The starting design is a 122-residue nanobody set against the bacterial mRNA interferase YafQ. Its CDR3 runs alongside a target strand, while CDR1, CDR2 and nearby framework residues cover a target helix. All structures and binding effects here are computed rather than measured, and may be mistaken.

Target sequence: MNDDLKPVLVALATDQPLDVRYRDHDLSGDWAGYRECHIKPDLLLIYRKSDADTLRLARLGSHSELFG

Starting nanobody: QWQLVESGGGLVQAGGSLRLSCTASGFTLSDRLMGWYRQTAGNEREWVAFILDADTIVYADSVKGRFTISRDNAKNTVYLQMNSLKPEDTAVYYCATLDANGVRLGDLRRYWGQGTPVTVSS

In silico complex, binder last:
Amino acid sequence: MNDDLKPVLVALATDQPLDVRYRDHDLSGDWAGYRECHIKPDLLLIYRKSDADTLRLARLGSHSELFG
Amino acid sequence: QWQLVESGGGLVQAGGSLRLSCTASGFTLSDRLMGWYRQTAGNEREWVAFILDADTIVYADSVKGRFTISRDNAKNTVYLQMNSLKPEDTAVYYCATLDANGVRLGDLRRYWGQGTPVTVSS
């Protein structure tokens, strides 16, 4: 898990766009203002860059764990 | 409480070398995402190099092959070895860490040092 998250954390910390394979996208509804990306096919990260110096990691888990 | 102190900047001729140091106090650098940024007047800070562990090191394209980031956990220090310096490398260099006490949920806040100026003369 930590090894799969490392490339995403580095990309977010360096303000680089995530590779297209992570399917990074905006969320809506209750999660408006947050983004979701797929660390692995069934491992999702919900996150937000709250400001230039703050990265919020809100949820990490499978689709059923986060939305079930 | 937490402090990052950069040192090693100065004036150097093009083609020369400098080694920047960033020492932490109040916390340990091991297992943290550490990096170097640089800033020229009137521009935003741009990232230069980041290190998470021995297998996770990245460089900006403009410095690849010339700069090397490393970490000495015993000295609580991160280094940036800058070789083959060019006038365009002139900037204030900042050390930064992300408060990722391990990879965990919550707010990860970036902390900055005061900066160390580097001038590369032609």

Numbering is sequential along each chain and follows no antibody scheme. Target residues are always marked as such.

In CDR3, G106 and L108 form backbone hydrogen bonds with target L57 and L55, D107 forms a salt bridge with target R56, and R110 links target A13 and D53. On the helix side, L33 and V58 rest against target V10, W47 and F50 cover target T14, and L52 and the binder's own D53 meet target K6. This design is the first lead, and each candidate is made from the current lead.

## Candidate 1

Q: What does G106→F in CDR3 do?

A: It is expected to hurt. G106 pairs its backbone with target L57, and the variant cannot be placed reliably. A bulky ring probably does not fit where the backbones approach so closely.

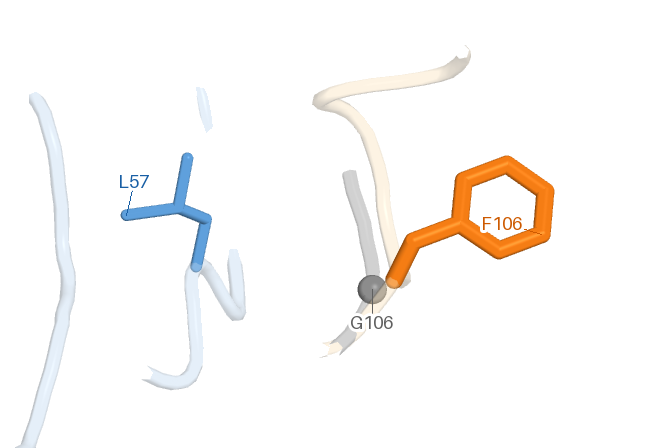
G106→F beside target L57, with the old side chain gray, the new one orange and target residues blue. Throughout, dashed lines are the polar contacts of just the one model drawn; the discussion ignores those that don't recur across predictions.

## Candidate 2

Q: How does L33→E in CDR1 fare alongside L105→W, D107→M and L108→A in CDR3?

A: The set is expected to hurt. The leucines cover target V10 and the strand around target L57, while D107 pairs with target R56. No dependable pose emerges. Lost nonpolar packing or the lost charge pair could be responsible, but the edits cannot be separated.

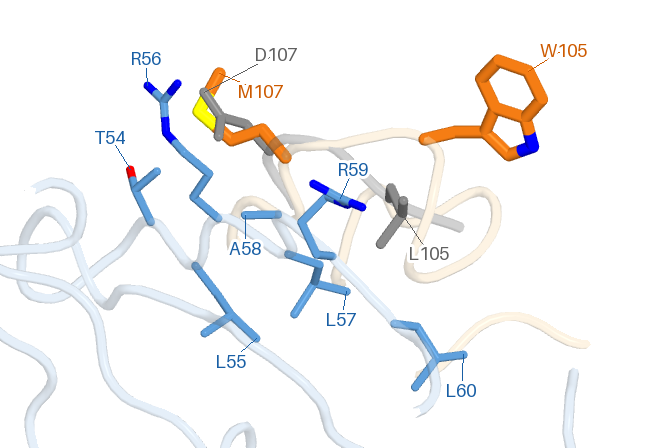
L105→W and D107→M along target residues T54 to L60.

## Candidate 3

Q: What follows from L52→H in CDR2 with R104→Q, L108→P and R110→M in CDR3?

A: These edits are expected to hurt, and the binding geometry becomes uncertain. Proline lacks the amide hydrogen that L108 can offer target L55, and methionine lacks the polar tip of R110. Either might matter, as might disturbing L52 against target K6. R104 only grazes target L57.

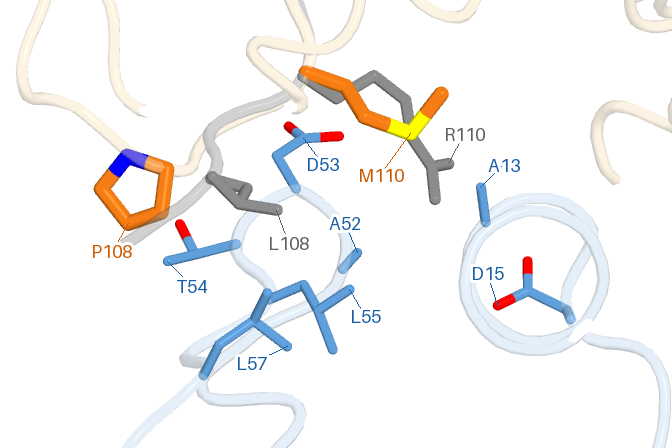
L108→P and R110→M, laid onto the earlier design's pose, near target A13, D53, L55 and L57.

## Candidate 4

Q: What about L33→W in CDR1, T56→N in CDR2, and D107→E and R110→K in CDR3?

A: Although every charge is preserved, the combination is expected to hurt. It yields no trustworthy pose. The fit of D107 to target R56, or R110 to target A13 and D53, may depend on shape as well as charge. Tryptophan could also crowd target V10, which T56 merely brushes.

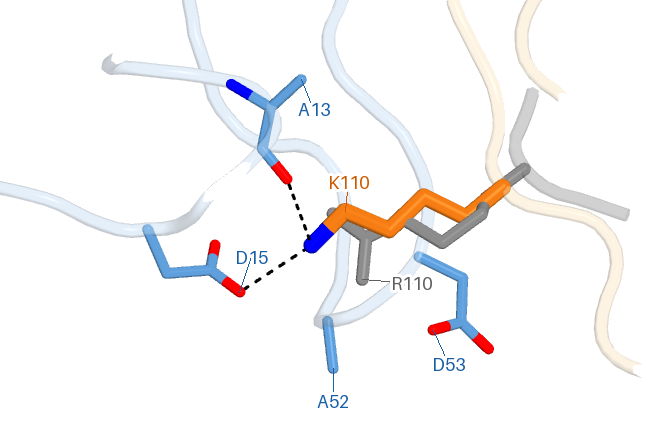
R110→K with target A13, D15, A52 and D53.

## Candidate 5

Q: Does V58→K in CDR2, with L105→I, R109→T and R110→F in CDR3, help or hurt?

A: It is expected to hurt. In the current lead, V58 meets target V10, L105 lies over target L57 to R59, and R109 hydrogen-bonds to target T54. The variant has no clear placement. Losing the hydrogen-bonding side chain of R110 is a plausible cause, though not an isolated one.

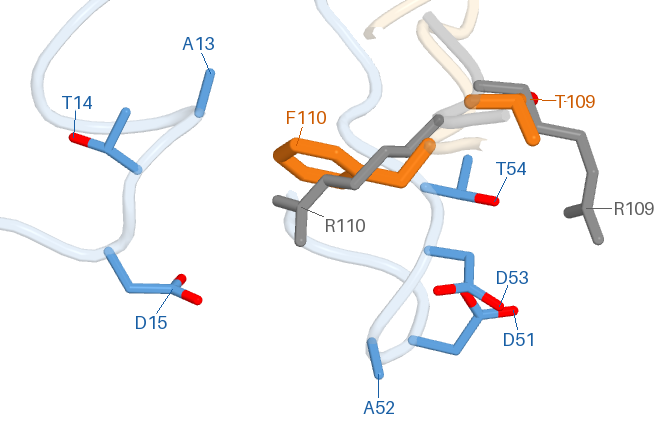
R110→F and R109→T near target A13, D15, D53 and T54.

## Candidate 6

Q: What is the effect of L98→T and A100→I, both in CDR3?

A: The pair is expected to help greatly, and this becomes the current lead. A100 had no consistent contact, whereas I100 reaches target M1, L9 and V10. The smaller T98 mostly gives up leucine's contact with target A13.

Elsewhere, F50 replaces V58 against target V10. R110 trades a hydrogen bond to the backbone of target A13 for one to target A52, and gains a salt bridge with target D53. Covering a nonpolar patch with isoleucine is an appealing explanation, but shrinking residue 98 may also let the binder settle better.

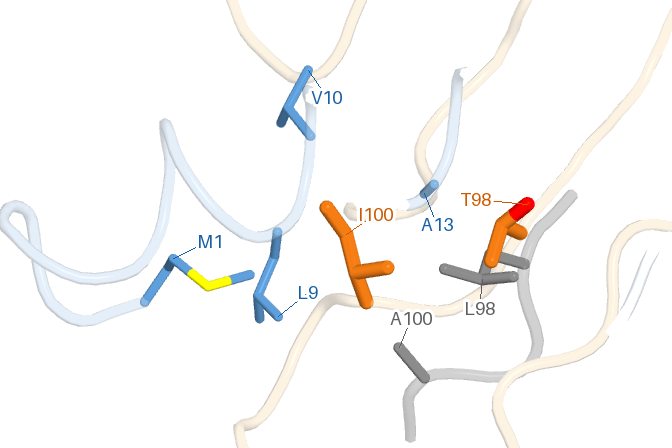
A100→I and L98→T with target M1, L9, V10 and A13.

## Candidate 7

Q: With T98 and I100 carried forward, what does L108→D in CDR3 do?

A: This single edit is expected to hurt badly. L108 nestles against target L55 and L57, and with aspartate no reliable pose remains. A short, charged side chain probably pays heavily for leaving water to sit between leucines.

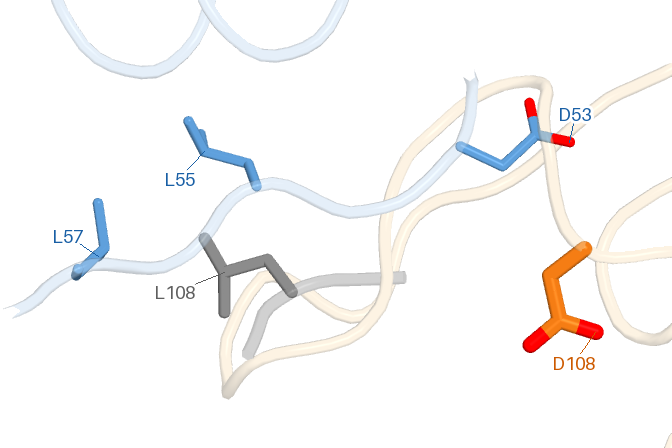
L108→D, laid onto the earlier design's pose, beside target D53, L55 and L57.

## Candidate 8

Q: How do T56→Y in CDR2 and R110→F in CDR3 fare?

A: Together they are expected to hurt severely, leaving the placement unresolved. T56 lies against target K6. R110 forms salt bridges with target D15 and D53, which phenylalanine cannot replace. That loss is a likely cause, although tyrosine may contribute.

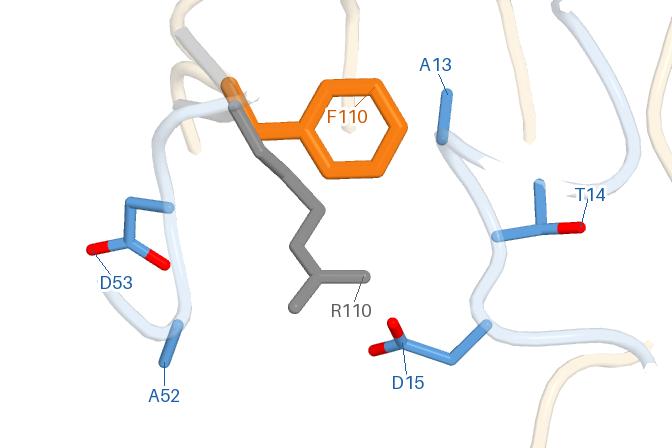
R110→F near target A13, D15, A52 and D53.

## Candidate 9

Q: Suppose CDR3 takes R104→N, L105→D, D107→N and R110→N. What happens?

A: That is expected to hurt a great deal, and no convincing pose is found. Neutral asparagines cannot keep the salt bridges from D107 to target R56 or from R110 to target D15 and D53. This may outweigh the edits at 104 and 105, near target L57, but their shares are unknown.

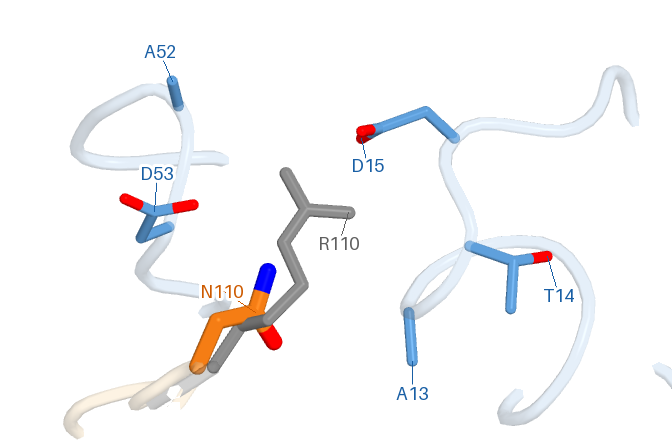
R110→N, laid onto the earlier design's pose, with target D15, A52 and D53.

## Candidate 10

Q: What does R110→Y in CDR3 do on its own?

A: Tyrosine is expected to hurt sharply, and the variant has no dependable placement. Its hydroxyl can hydrogen-bond, but it brings no positive charge to target D15 and D53. This edit isolates position 110 and suggests that the site needs arginine's charge and reach.

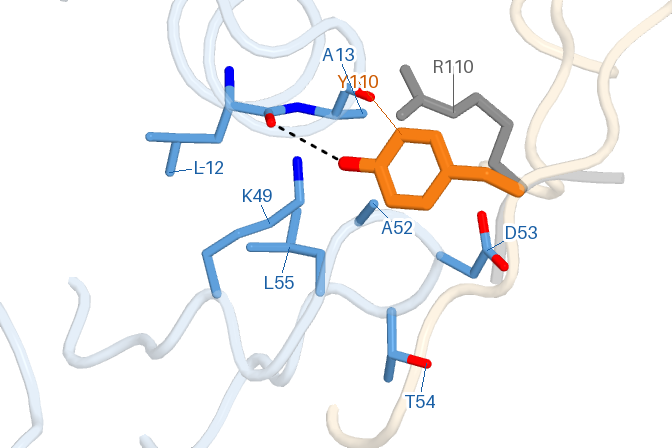
R110→Y among target L12, A13, K49, A52 and D53.

## Candidate 11

Q: How does the design respond to G106→T in CDR3?

A: The edit is expected to hurt greatly. As with phenylalanine, the pose becomes unreliable. Backbone pairing with target L57 may require glycine's tiny size or unusual backbone freedom, and threonine offers neither.

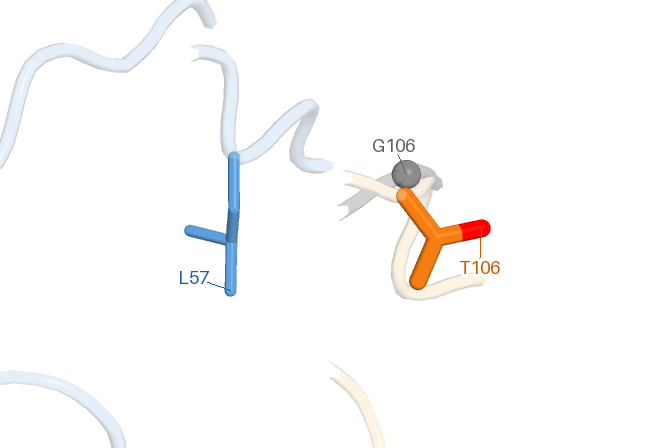
G106→T beside target L57.

## Candidate 12

Q: What comes of R104→V in CDR3?

A: It is expected to make little difference, so the current lead stays. Arginine only skims target L57, while valine settles against target L60. Meanwhile V103 loses contact with target L5, so one nonpolar contact may simply offset another.

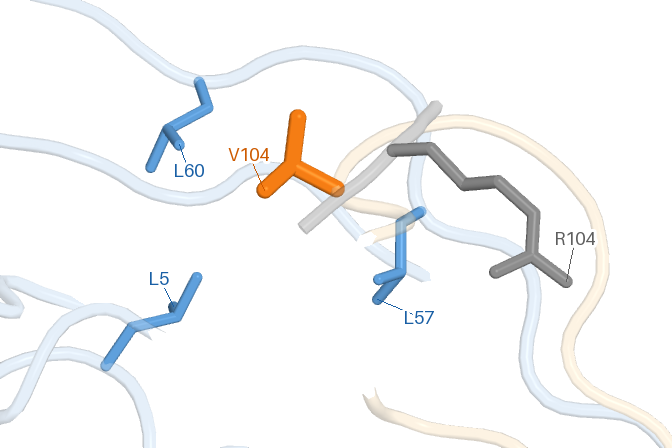
R104→V with target L5, L57 and L60.

## Candidate 13

Q: What about L52→Q in CDR2 with R110→N in CDR3?

A: This pair is expected to hurt badly, with no secure pose. L52 normally leans on target K6. Asparagine is uncharged and probably too short to span target D15 and D53, which fits the other R110 replacements, though glutamine may share the blame.

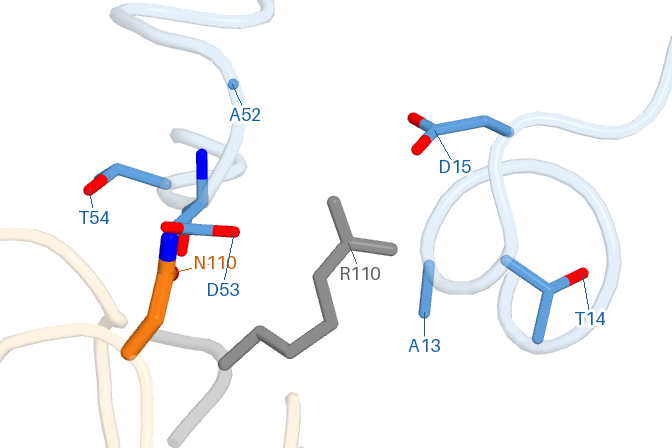
R110→N, laid onto the earlier design's pose, near target D15, A52, D53 and T54.

## Candidate 14

Q: What does M34→T in CDR1 do?

A: It is expected to help, and joins the current lead. Neither residue makes lasting contact with the target. Elsewhere, Y37 gains a hydrogen bond to target D15, and V58 replaces F50 against target V10. The effect may be indirect, perhaps through the seating of CDR1, but the contacts do not establish why.

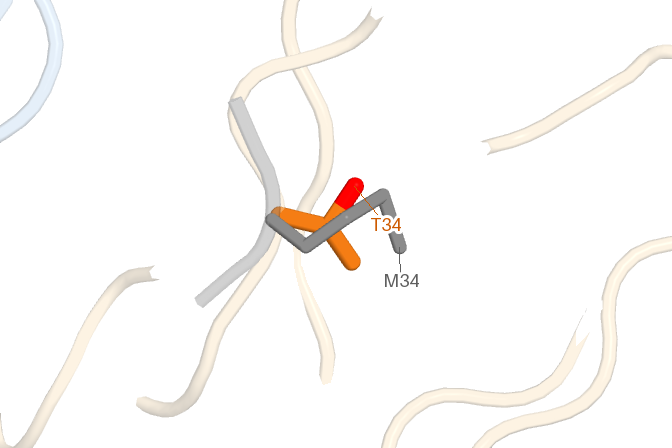
M34→T, with no target residue close enough to be drawn.

## Candidate 15

Q: How does V58→N in CDR2 fare with R104→V, L105→E and R109→T in CDR3?

A: The combination is expected to help, and all these edits are carried forward. V104 again meets target L60. However, N58 leaves target V10, E105 keeps only faint contact with target L57 to R59, and T109, like the arginine it replaces, just brushes target D53 and T54.

F50 returns to target V10 as I100 leaves it. The Y37 bond to target D15 and the V103 contact with target L5 also disappear. These contacts do not readily explain the gain, especially since R104→V alone was neutral.

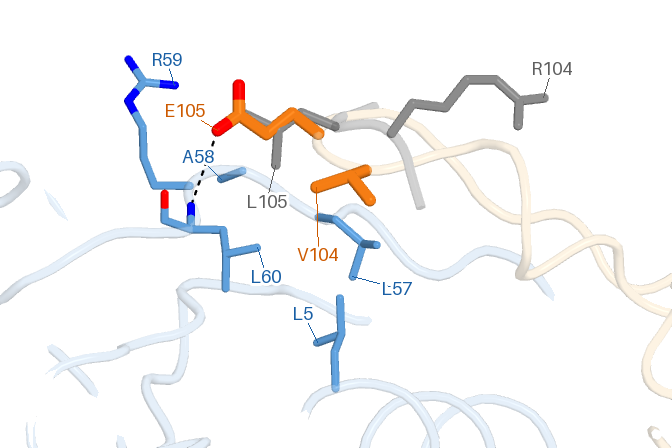
L105→E and R104→V near target L5 and L57 to L60.

## Candidate 16

Q: What results from T98→L, D99→P, I100→L and V104→R, all in CDR3?

A: They are expected to hurt severely, so the current lead stands. L98 regains target A13, L100 covers target M1, L9 and V10, and R104 loosens the contact with target L60. Elsewhere, T56 reaches target V10 and T109 bonds to target T54, while L33 leaves target T14.

The contacts do not account for so large a drop. Residue 99 stays off the target, but proline could strain the loop.

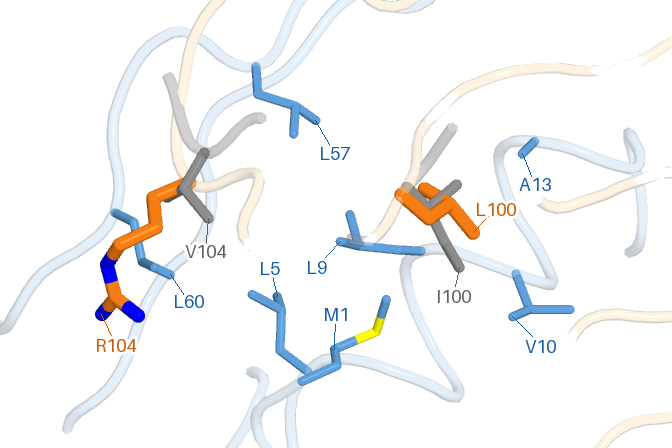
I100→L and V104→R with target M1, L9, V10, L57 and L60.

## The resulting design

Candidate 15 is the best overall and is predicted to bind far better than the start. It carries M34→T, V58→N, L98→T, A100→I, R104→V, L105→E and R109→T, and its interface is modelled with confidence.

Final nanobody: QWQLVESGGGLVQAGGSLRLSCTASGFTLSDRLTGWYRQTAGNEREWVAFILDADTINYADSVKGRFTISRDNAKNTVYLQMNSLKPEDTAVYYCATTDINGVVEGDLTRYWGQGTPVTVSS

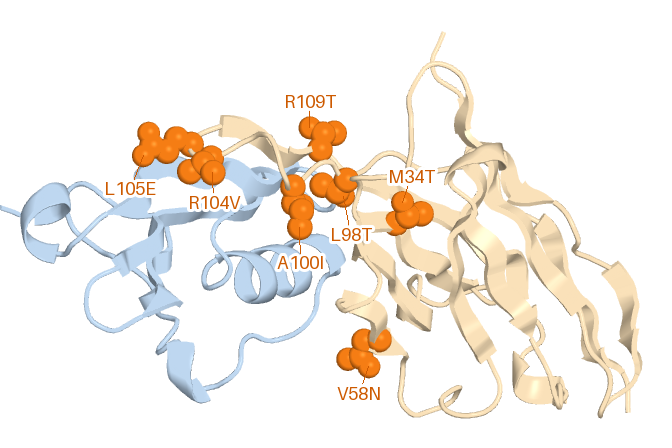
The whole final complex, with the target pale blue, the binder pale orange and side chains that differ from the start as orange spheres.

## What YafQ wants from a binder

The predictions favor a CDR3 that pairs its backbone with the target strand, using glycine at 106, leucine at 108 against target L55 and L57, and arginine at 110 between target D15 and D53. Single edits support each of these choices. Aspartate at 107 complements target R56, although it was only changed alongside other residues.

Over the helix, they favor nonpolar cover from L33, F50 and I100, the last paired with a small threonine at 98. L52 and binder D53 engage target K6. Threonine at 34 appears to help indirectly, while positions 58, 104, 105 and 109 can accept quite different side chains.

The predictions argue against adding a side chain at 106, burying a charge at 108 or replacing R110. More tentatively, they also disfavor proline at 99 or 108.